Antibody Fv variants against the cryptic POLO box 1 domain of PLK4

The target was the cryptic POLO box 1 (CPB1) domain of the human serine/threonine-protein kinase PLK4: TLRSITSPLVAHRLKPIRQKTKKAVVSILDSEEVCVELVKEYASQEYVKEVLQISSDGNTITIYYPNGGRGFPLADRPPSPTDNISRYSFDNLPEKYWRKYQYASRFVQLVRSK

The starting Fv, numbered sequentially along each chain, was: VH: EVQLVQSGAEVKKPGSSVKVSCKASGGTSTSYIVSWVRQAPGQGLEWMGAILPIAGRTNYAQKFQGRVTITADESTSTAYMELSSLRSEDTAVYYCARVHIAELTFEYWGQGTLVTVSS VL: NFMLTQPHSVSESPGKTVTISCTRSSGSIGSSPVQWYQQRPGSAPTTVIYENNDRPSGVPDRFSGSIDSSSNSASLTISGLKTEDEADYYCQSVIIDVLLFIFGGGTKLTVL

Structure prediction before any mutation:
């Protein structure tokens, strides 16, 4: 499939950056990890409902749901990981997360100097 | 919802330059790519170039390299496209668009600016 | 760099189905997302399909998109054609690492 010919993202040596889009925040952390925070609005406030945290070599993806799934108020950094995390390799990432991984990968490609 | 408002129509002589502005309002963010696309009468969409301010990146279509300059002023949420050495075939409607940084979709388009080049 | 090739025009009767093709000249169609835009006379384009096959809010489900690796192409399919679907349609893709956007030449859809 298309996934079998796609390489993992590479975020080495990129400067930290945090960018809000309509339904998500995409960021590169000081650790050189890449985060996608999915944001949902309740009562005129925005909450982070799901986080994908991707290693700088793109091969390890950690997924968690802040505050037991209730969400955590949107802030200037991703919420801390919870006890109930899921971790996958790039090759074994479930299909439901692939589109979010692709968002991160495209963002990294855009900001990386050649 | 974001709205892009462009500067008004212009009539220019061959050899001159034009600078078109594109101001964003309503839920403005610095997370988007700004791209310029033109359309000559009866013709298709022709991509001119884009700027990604957050990464300091700009690129232009080969056809316009050396004649086009795209800039952004984040403090006023305004992007600009300047096309120099105008000729009659540059007569077109010029659109600005905001491109979603992850989907890469031309999500919001300005109303278009007609630039007419005639002697 | 690559080109996206579309038929110049297509036509079909109301209620029928039309497919507009968008063939990529080099590299895989699946390596970058494909978007589709509708443009009516005198108006700026609007998005009808993004990310190959997704619809923005407000776009009816009779609009669908697909890609096909064997023909290296994308397709916009409009079923249950209505006279208001008469417009120009453009596909668009990108070379991400050099910030280069590519549009197809456009297809005029006539609903007879």
């Amino acid at each position: 499939t298309l996934r079998s010919i796609t390489s993992p993202l590479v975020a080495h040596r990129l400067k930290p950056i945090r960018q809000k889009t309509k339904k998500a925040v995409v960021s590169i952390l000081d650790s050189e990890e890449v985060c996608v925070e999915l944001v949902k609005e309740y009562a005129s406030q925005e909450y982070v409902k799901e986080v994908l945290q991707i290693s700088s070599d793109g091969n390890t993806i950690t997924i968690y749901y802040p505050n037991g799934g209730r969400g955590f108020p949107l802030a200037d950094r991703p919420p801390s990981p919870t006890d109930n995390i899921s971790r996958y390799s790039f090759d074994n990432l479930p299909e439901k997360y692939w589109r979010k991984y692709q968002y991160a990968s495209r963002f990294v490609q855009l900001v990386r100097s050649k | 919802e974001v709205q892009l408002v462009q500067s008004g129509a212009e009539v220019k002589k061959p050899g001159s330059s034009v600078k078109v502005s594109c101001k964003a309002s309503g839920g403005t963010s610095t997370s988007y790519i700004v791209s310029w696309v033109r359309q000559a009468p009866g013709q298709g969409l022709e991509w001119m170039g884009a700027i990604l301010p957050i990464a300091g990146r700009t690129n232009y279509a080969q056809k316009f390299q050396g004649r086009v300059t795209i800039t952004a002023d984040e403090s006023t949420s305004t992007a600009y496209m300047e096309l120099s050495s105008l000729r009659s075939e540059d007569t077109a409607v010029y659109y600005c668009a905001r491109v979603h940084i992850a989907e890469l979709t031309f999500e919001y388009w300005g109303q278009g600016t007609l630039v007419t080049v005639s002697s | 760099n690559f080109m996206l090739t579309q038929p110049h025009s297509v036509s079909e009767s109301p209620g029928k189905t039309v497919t507009i093709s968008c063939t990529r000249s080099s590299g895989s169609i699946g390596s970058s997302p494909v978007q589709w835009y509708q443009q009516r006379p005198g108006s700026a384009p609007t998005t009808v399909i993004y990310e190959n096959n997704d619809r923005p809010s407000g776009v009816p489900d009779r609009f669908s998109g697909s890609i096909d690796s064997s023909s290296n192409s994308a397709s916009l399919t409009i079923s249950g054609l209505k006279t208001e679907d008469e417009a120009d349609y453009y596909c668009q893709s990108v070379i991400i690492d050099v910030l280069l956007f590519i549009f197809g030449g456009g297809t005029k859809l006539t609903v007879l």

All structures and effects on binding described here were computed predictions, and none was measured.

The first round changed light isoleucine 96 to aspartate, which was predicted to impair binding. This CDR-L3 isoleucine had rested against Arg106, Gln109 and Leu110 on a target helix, whereas the aspartate only grazed the target's Ser4 and Gln109. The Fv shifted, and light Glu51 lost its salt bridge to target Arg106. Despite the nearby arginine, a short carboxylate was probably a poor substitute for hydrophobic cover. The starting design remained the running best.

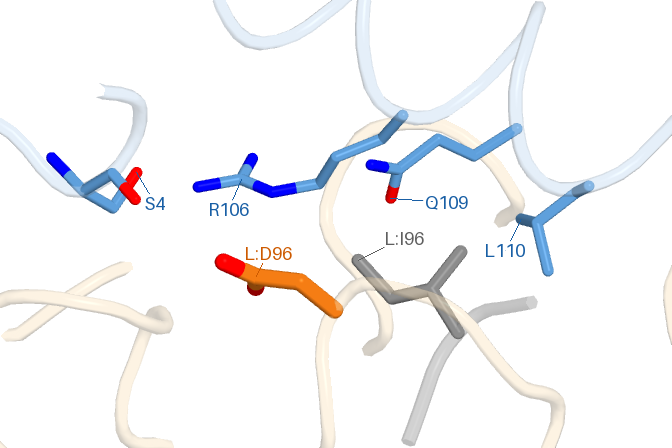
Light isoleucine 96 (gray) to aspartate (orange), with target Ser4, Arg106, Gln109 and Leu110 in blue. Dashes in these pictures mark polar contacts in a single prediction; the description keeps to bonds found in a majority of the models.

Round two, heavy isoleucine 54 to phenylalanine, gave a far better predicted binder, which became the running best. From CDR-H2, the isoleucine had touched Ile17 and Gln19 on a target strand. The ring kept both and also reached Val111 on the target helix, while heavy Ser31 gained a main-chain hydrogen bond with target Lys20. The larger, flat side chain seemed to span the gap between strand and helix, perhaps settling CDR-H1 as well.

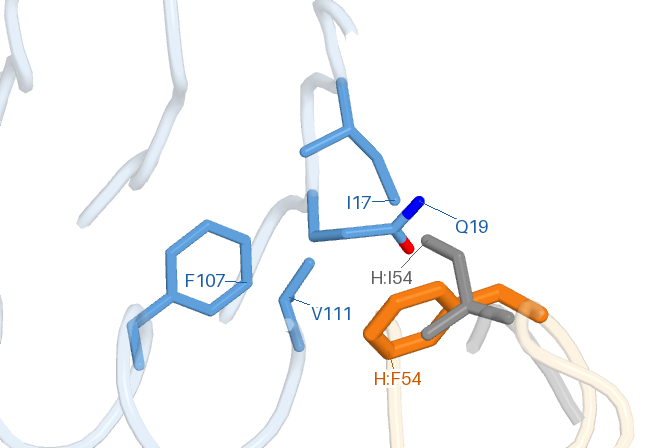
Heavy isoleucine 54 to phenylalanine, beside target Ile17, Gln19, Phe107 and Val111.

Round three combined heavy phenylalanine 54 to isoleucine with light aspartate 97 to serine, and the pair was predicted to weaken binding. Heavy 54 let go of target Val111, and the main-chain bond between heavy Ser31 and target Lys20 disappeared. In CDR-L3, light Asp97 had hydrogen-bonded through its backbone to target Ser113, while the serine only brushed target Gln109 and Lys114. Given the previous round, losing the ring was the likely cause. Neither mutation was kept.

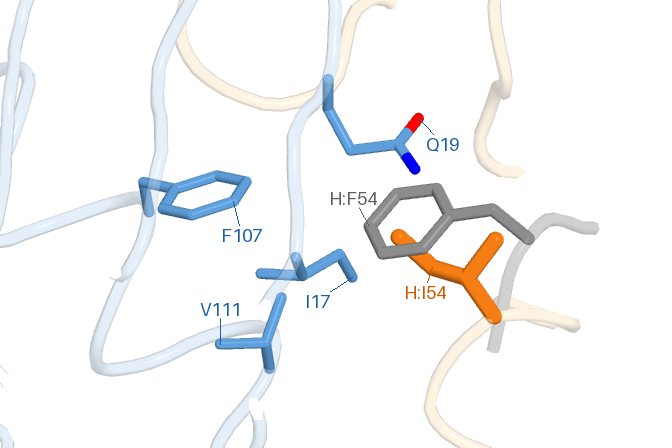
Heavy phenylalanine 54 to isoleucine, with target Ile17, Gln19, Phe107 and Val111.

In round four, heavy serine 31 to asparagine made a much poorer predicted binder than the running best. This CDR-H1 serine had nestled against target Gln19 and hydrogen-bonded to it, while pairing its backbone with that of target Lys20. The asparagine instead met target Ile17 and the backbone of target Arg18. In the shifted complex, heavy Thr30 and His100 both left target Thr21, suggesting that even a modestly larger polar residue disturbed the fit along the strand.

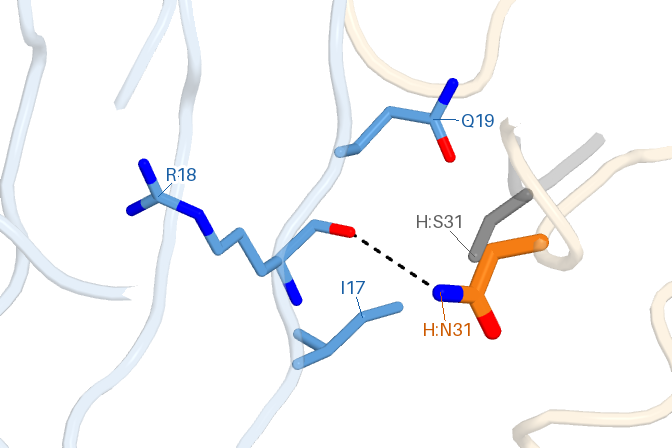
Heavy serine 31 to asparagine near target Ile17, Arg18 and Gln19, with the old binder laid onto the new pose.

Heavy serine 31 to tyrosine, in round five, was predicted to impair binding severely. The tyrosine lay against target Ile17 and bonded to target Gln19 through its backbone, but the serine's pairing with target Lys20 was gone. The Fv moved, pulling heavy Leu52 off target Leu110 and heavy Phe54 off target Ile17. The ring was probably too bulky for the original arrangement, and new hydrogen bonds elsewhere did not compensate.

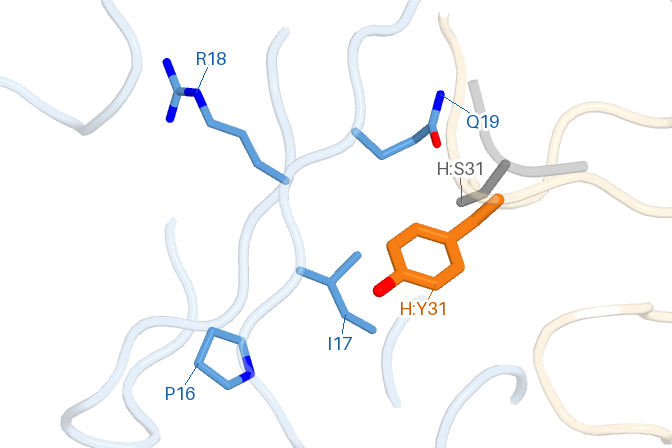
Heavy serine 31 to tyrosine near target Pro16, Ile17, Arg18 and Gln19, with the old binder laid onto the new pose.

Round six took heavy phenylalanine 54 to valine and produced a far poorer predicted binder. Valine reached target Ile17 but not Gln19 or Val111, and the hydrogen bonds of CDR-H1 rearranged, with heavy Ser31 again losing its pairing with target Lys20. Together with the isoleucine results, this suggested that hydrophobicity alone was insufficient and that the position needed the ring's reach. Phenylalanine stayed.

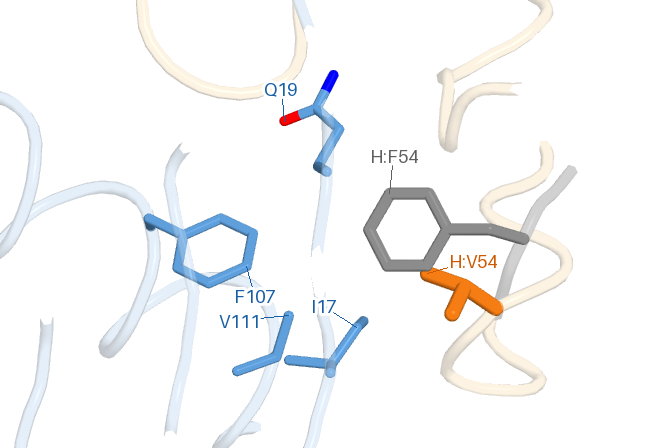
Heavy phenylalanine 54 to valine, facing target Ile17, Gln19, Phe107 and Val111.

The seventh round, heavy serine 31 to glutamate, was predicted to weaken binding greatly. Like tyrosine, glutamate touched target Ile17 and made a backbone hydrogen bond to target Gln19, giving up the pairing with target Lys20. The complex shifted, separating heavy Ile33 from target Leu110 and heavy Phe54 from target Gln19. An amide, an aromatic and an acid had now fared alike, which pointed to size more than charge, and the serine was retained.

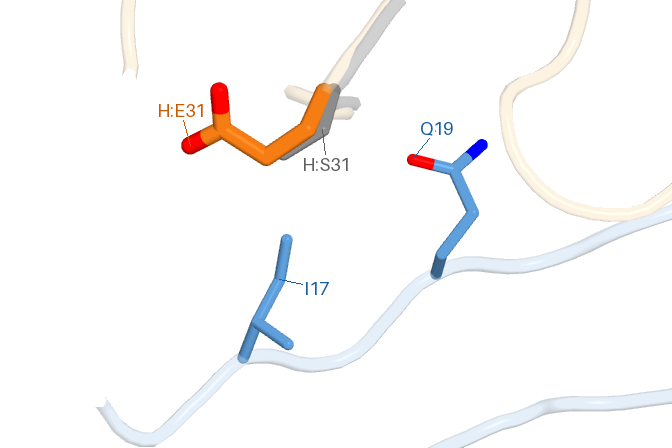
Heavy serine 31 to glutamate near target Ile17 and Gln19, with the old binder laid onto the new pose.

Round eight changed heavy arginine 57 to threonine and left predicted binding about the same. The CDR-H2 arginine had hydrogen-bonded to the backbone of target Leu110 and Ser113 and lain along target Lys114. Threonine scarcely reached the latter two, although light Asp97 picked up a main-chain bond with target Lys114. Contacts around the end of the target chain may have been worth little, or been easily replaced. The running best kept its arginine.

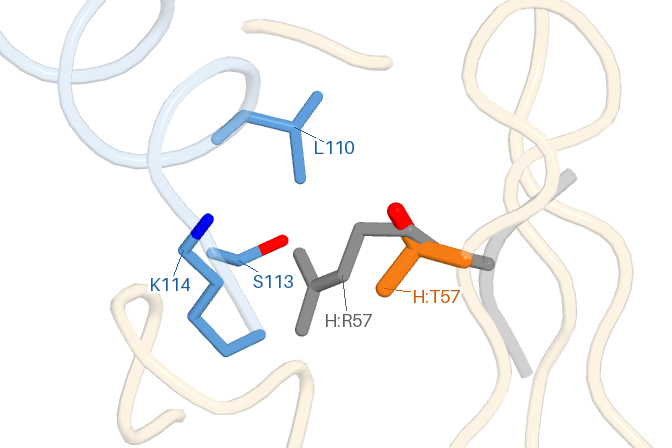
Heavy arginine 57 to threonine, with target Leu110, Ser113 and Lys114.

With heavy tyrosine 108 to glutamine in round nine, predicted binding was essentially unchanged, and the mutation was dropped. Either side chain at this CDR-H3 position made only glancing contact with Lys22 in a target loop. Neighbouring heavy Glu107 lost its salt bridge to that lysine at no evident cost, as might be expected of a charge pair at the wet edge of an interface.

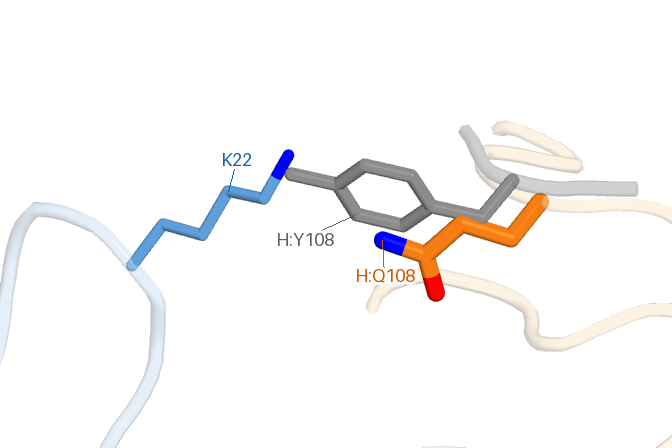
Heavy tyrosine 108 to glutamine, beside target Lys22.

In round ten, heavy glutamate 103 to threonine was predicted to improve binding, and it joined the running best. The CDR-H3 glutamate had both leaned on target Tyr103 and hydrogen-bonded to it. Threonine kept the packing while light Glu51 took up a hydrogen bond to that tyrosine. Heavy Phe54 also reached target Phe107, and the salt bridge from heavy Glu107 to target Lys22 again proved dispensable. A small neutral residue may have cost less to strip of water than a carboxylate.

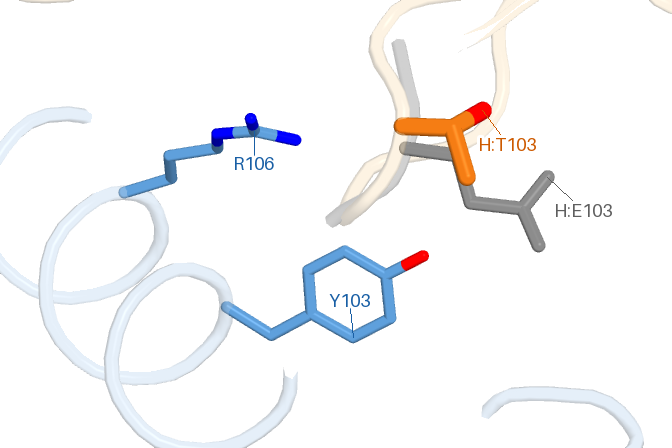
Heavy glutamate 103 to threonine, with target Tyr103 and Arg106.

Round eleven, heavy alanine 102 to tyrosine, made no appreciable difference to predicted binding. The CDR-H3 alanine had touched target Tyr103 and bonded through its backbone to target Arg106. Tyrosine preserved this, added packing against target Thr21, Ala24, Val26 and Phe107, and hydrogen-bonded to the backbone of target Gln19 and Val26. Light Glu51 traded its bond to target Tyr103 for a salt bridge with target Arg99. The contacts did not explain why filling this space brought no gain, and the tyrosine was not adopted.

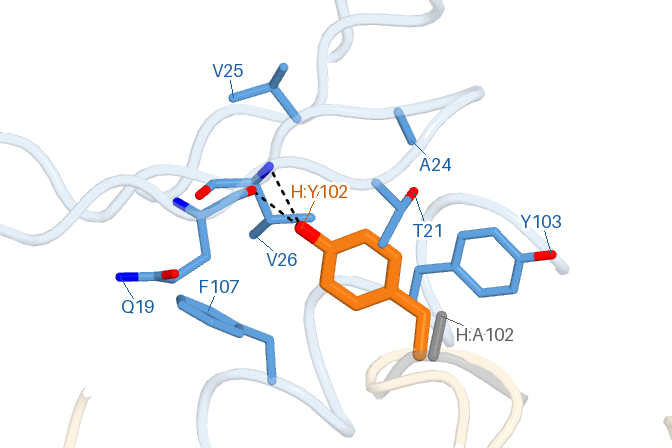
Heavy alanine 102 to tyrosine, among target Gln19, Thr21, Ala24, Val26, Tyr103 and Phe107.

Heavy isoleucine 101 to leucine came in round twelve, with predicted binding level with the running best. Both isomers contacted target Thr21 and Phe107 from CDR-H3. Leucine added target Leu110, but heavy Phe54 slipped off target Phe107 and heavy His100 off target Thr21. It looked like an even exchange of packing, and isoleucine stayed.

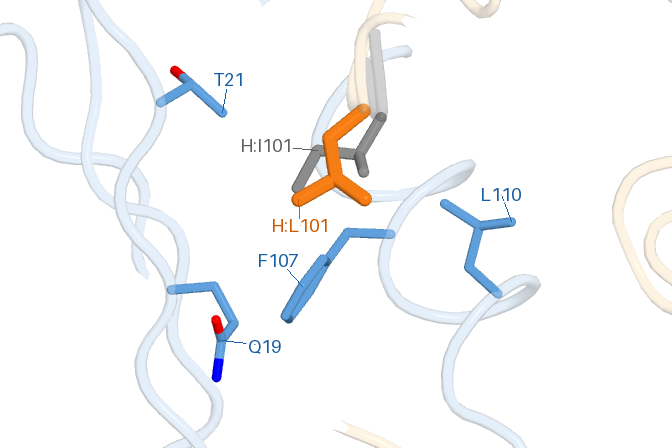
Heavy isoleucine 101 to leucine, with target Gln19, Thr21, Phe107 and Leu110.

Round thirteen paired heavy alanine 102 to leucine with light glycine 30 to leucine, which together were predicted to strengthen binding slightly. Both entered the running best. Heavy Leu102 kept the alanine's contacts and extended to target Thr21 and Val26. In CDR-L1, the glycine had hardly met target Leu2, whereas light Leu30 sat against both Leu2 and Ile5 on a target helix. The added hydrophobic contact plausibly outweighed the loss of contact between heavy Phe54 and target Phe107, and of the bond between light Glu51 and target Tyr103. Neither leucine was tested alone, so the credit could not be divided.

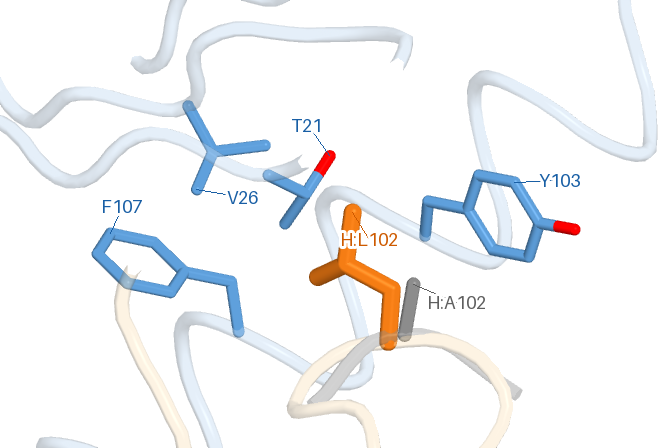
Heavy alanine 102 to leucine, with target Thr21, Val26, Tyr103 and Phe107.

Round fourteen introduced light glutamate 51 to tryptophan and light aspartate 97 to serine, and predicted binding held about steady. In CDR-L2, tryptophan gave up the glutamate's salt bridge to target Arg106, stayed on target Arg99 and spread onto target Gln102 and Tyr103. Light Ser97 made a main-chain bond with target Lys114, which the aspartate had only skimmed. Elsewhere, heavy Phe54 swapped target Val111 for Phe107, and heavy Leu102 lost its backbone bond to target Arg106. Gains and losses may have cancelled, and neither mutation was carried forward.

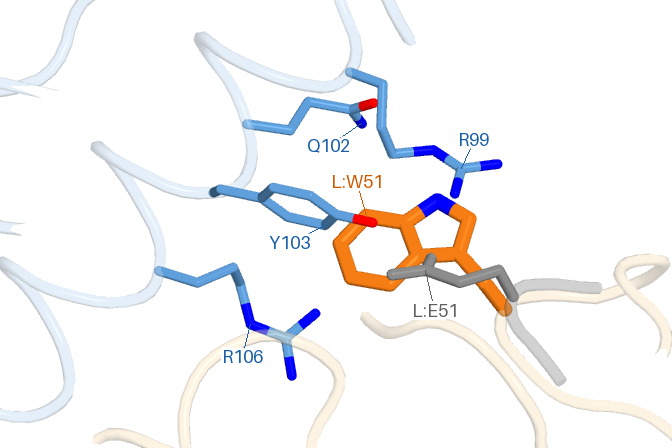
Light glutamate 51 to tryptophan, with target Arg99, Gln102, Tyr103 and Arg106.

The best design overall came from round thirteen and differed from the start by heavy Phe54, Leu102 and Thr103 and light Leu30. It was a far better predicted binder than the starting Fv, with a confidently modelled interface.

Its sequence was: VH: EVQLVQSGAEVKKPGSSVKVSCKASGGTSTSYIVSWVRQAPGQGLEWMGAILPFAGRTNYAQKFQGRVTITADESTSTAYMELSSLRSEDTAVYYCARVHILTLTFEYWGQGTLVTVSS VL: NFMLTQPHSVSESPGKTVTISCTRSSGSILSSPVQWYQQRPGSAPTTVIYENNDRPSGVPDRFSGSIDSSSNSASLTISGLKTEDEADYYCQSVIIDVLLFIFGGGTKLTVL

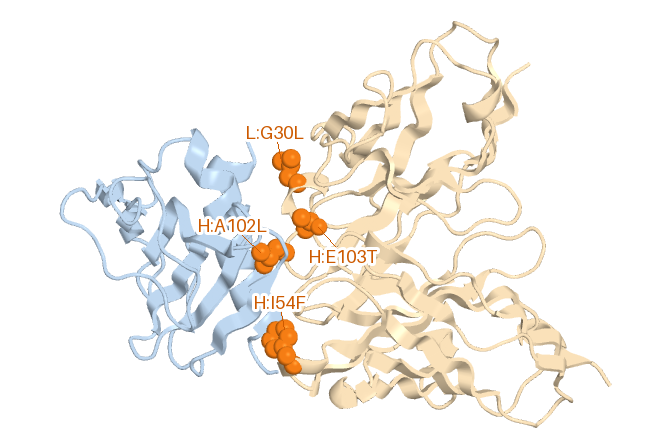
The whole final complex, with the target pale blue, the binder pale orange and the side chains that differ from the start as orange spheres.

Overall, the predictions favored a binder that held the target strand from Ile17 to Thr21 while covering the helical face of Tyr103, Leu110 and Val111. The strongest preferences were for an aromatic ring at heavy 54, long enough to bridge those surfaces, and a small serine at heavy 31, hydrogen-bonded to target Gln19 and the Lys20 backbone. They also favored hydrophobic isoleucine over aspartate at light 96, neutral threonine over glutamate at heavy 103 and, slightly and as a pair, leucines at heavy 102 and light 30. Heavy 101 accepted either isoleucine or leucine. Heavy Ile33 and Leu52 covered target Leu110, and light Asp54 paired with target Arg99, though these were never varied.

The predictions argued against enlarging heavy 31, shrinking heavy 54 or putting an acid at light 96 or heavy 103. They were largely indifferent to the changes tried near target Lys22, Ser113 and Lys114, and extra contacts, such as those of tyrosine at heavy 102, did not by themselves make a better predicted binder.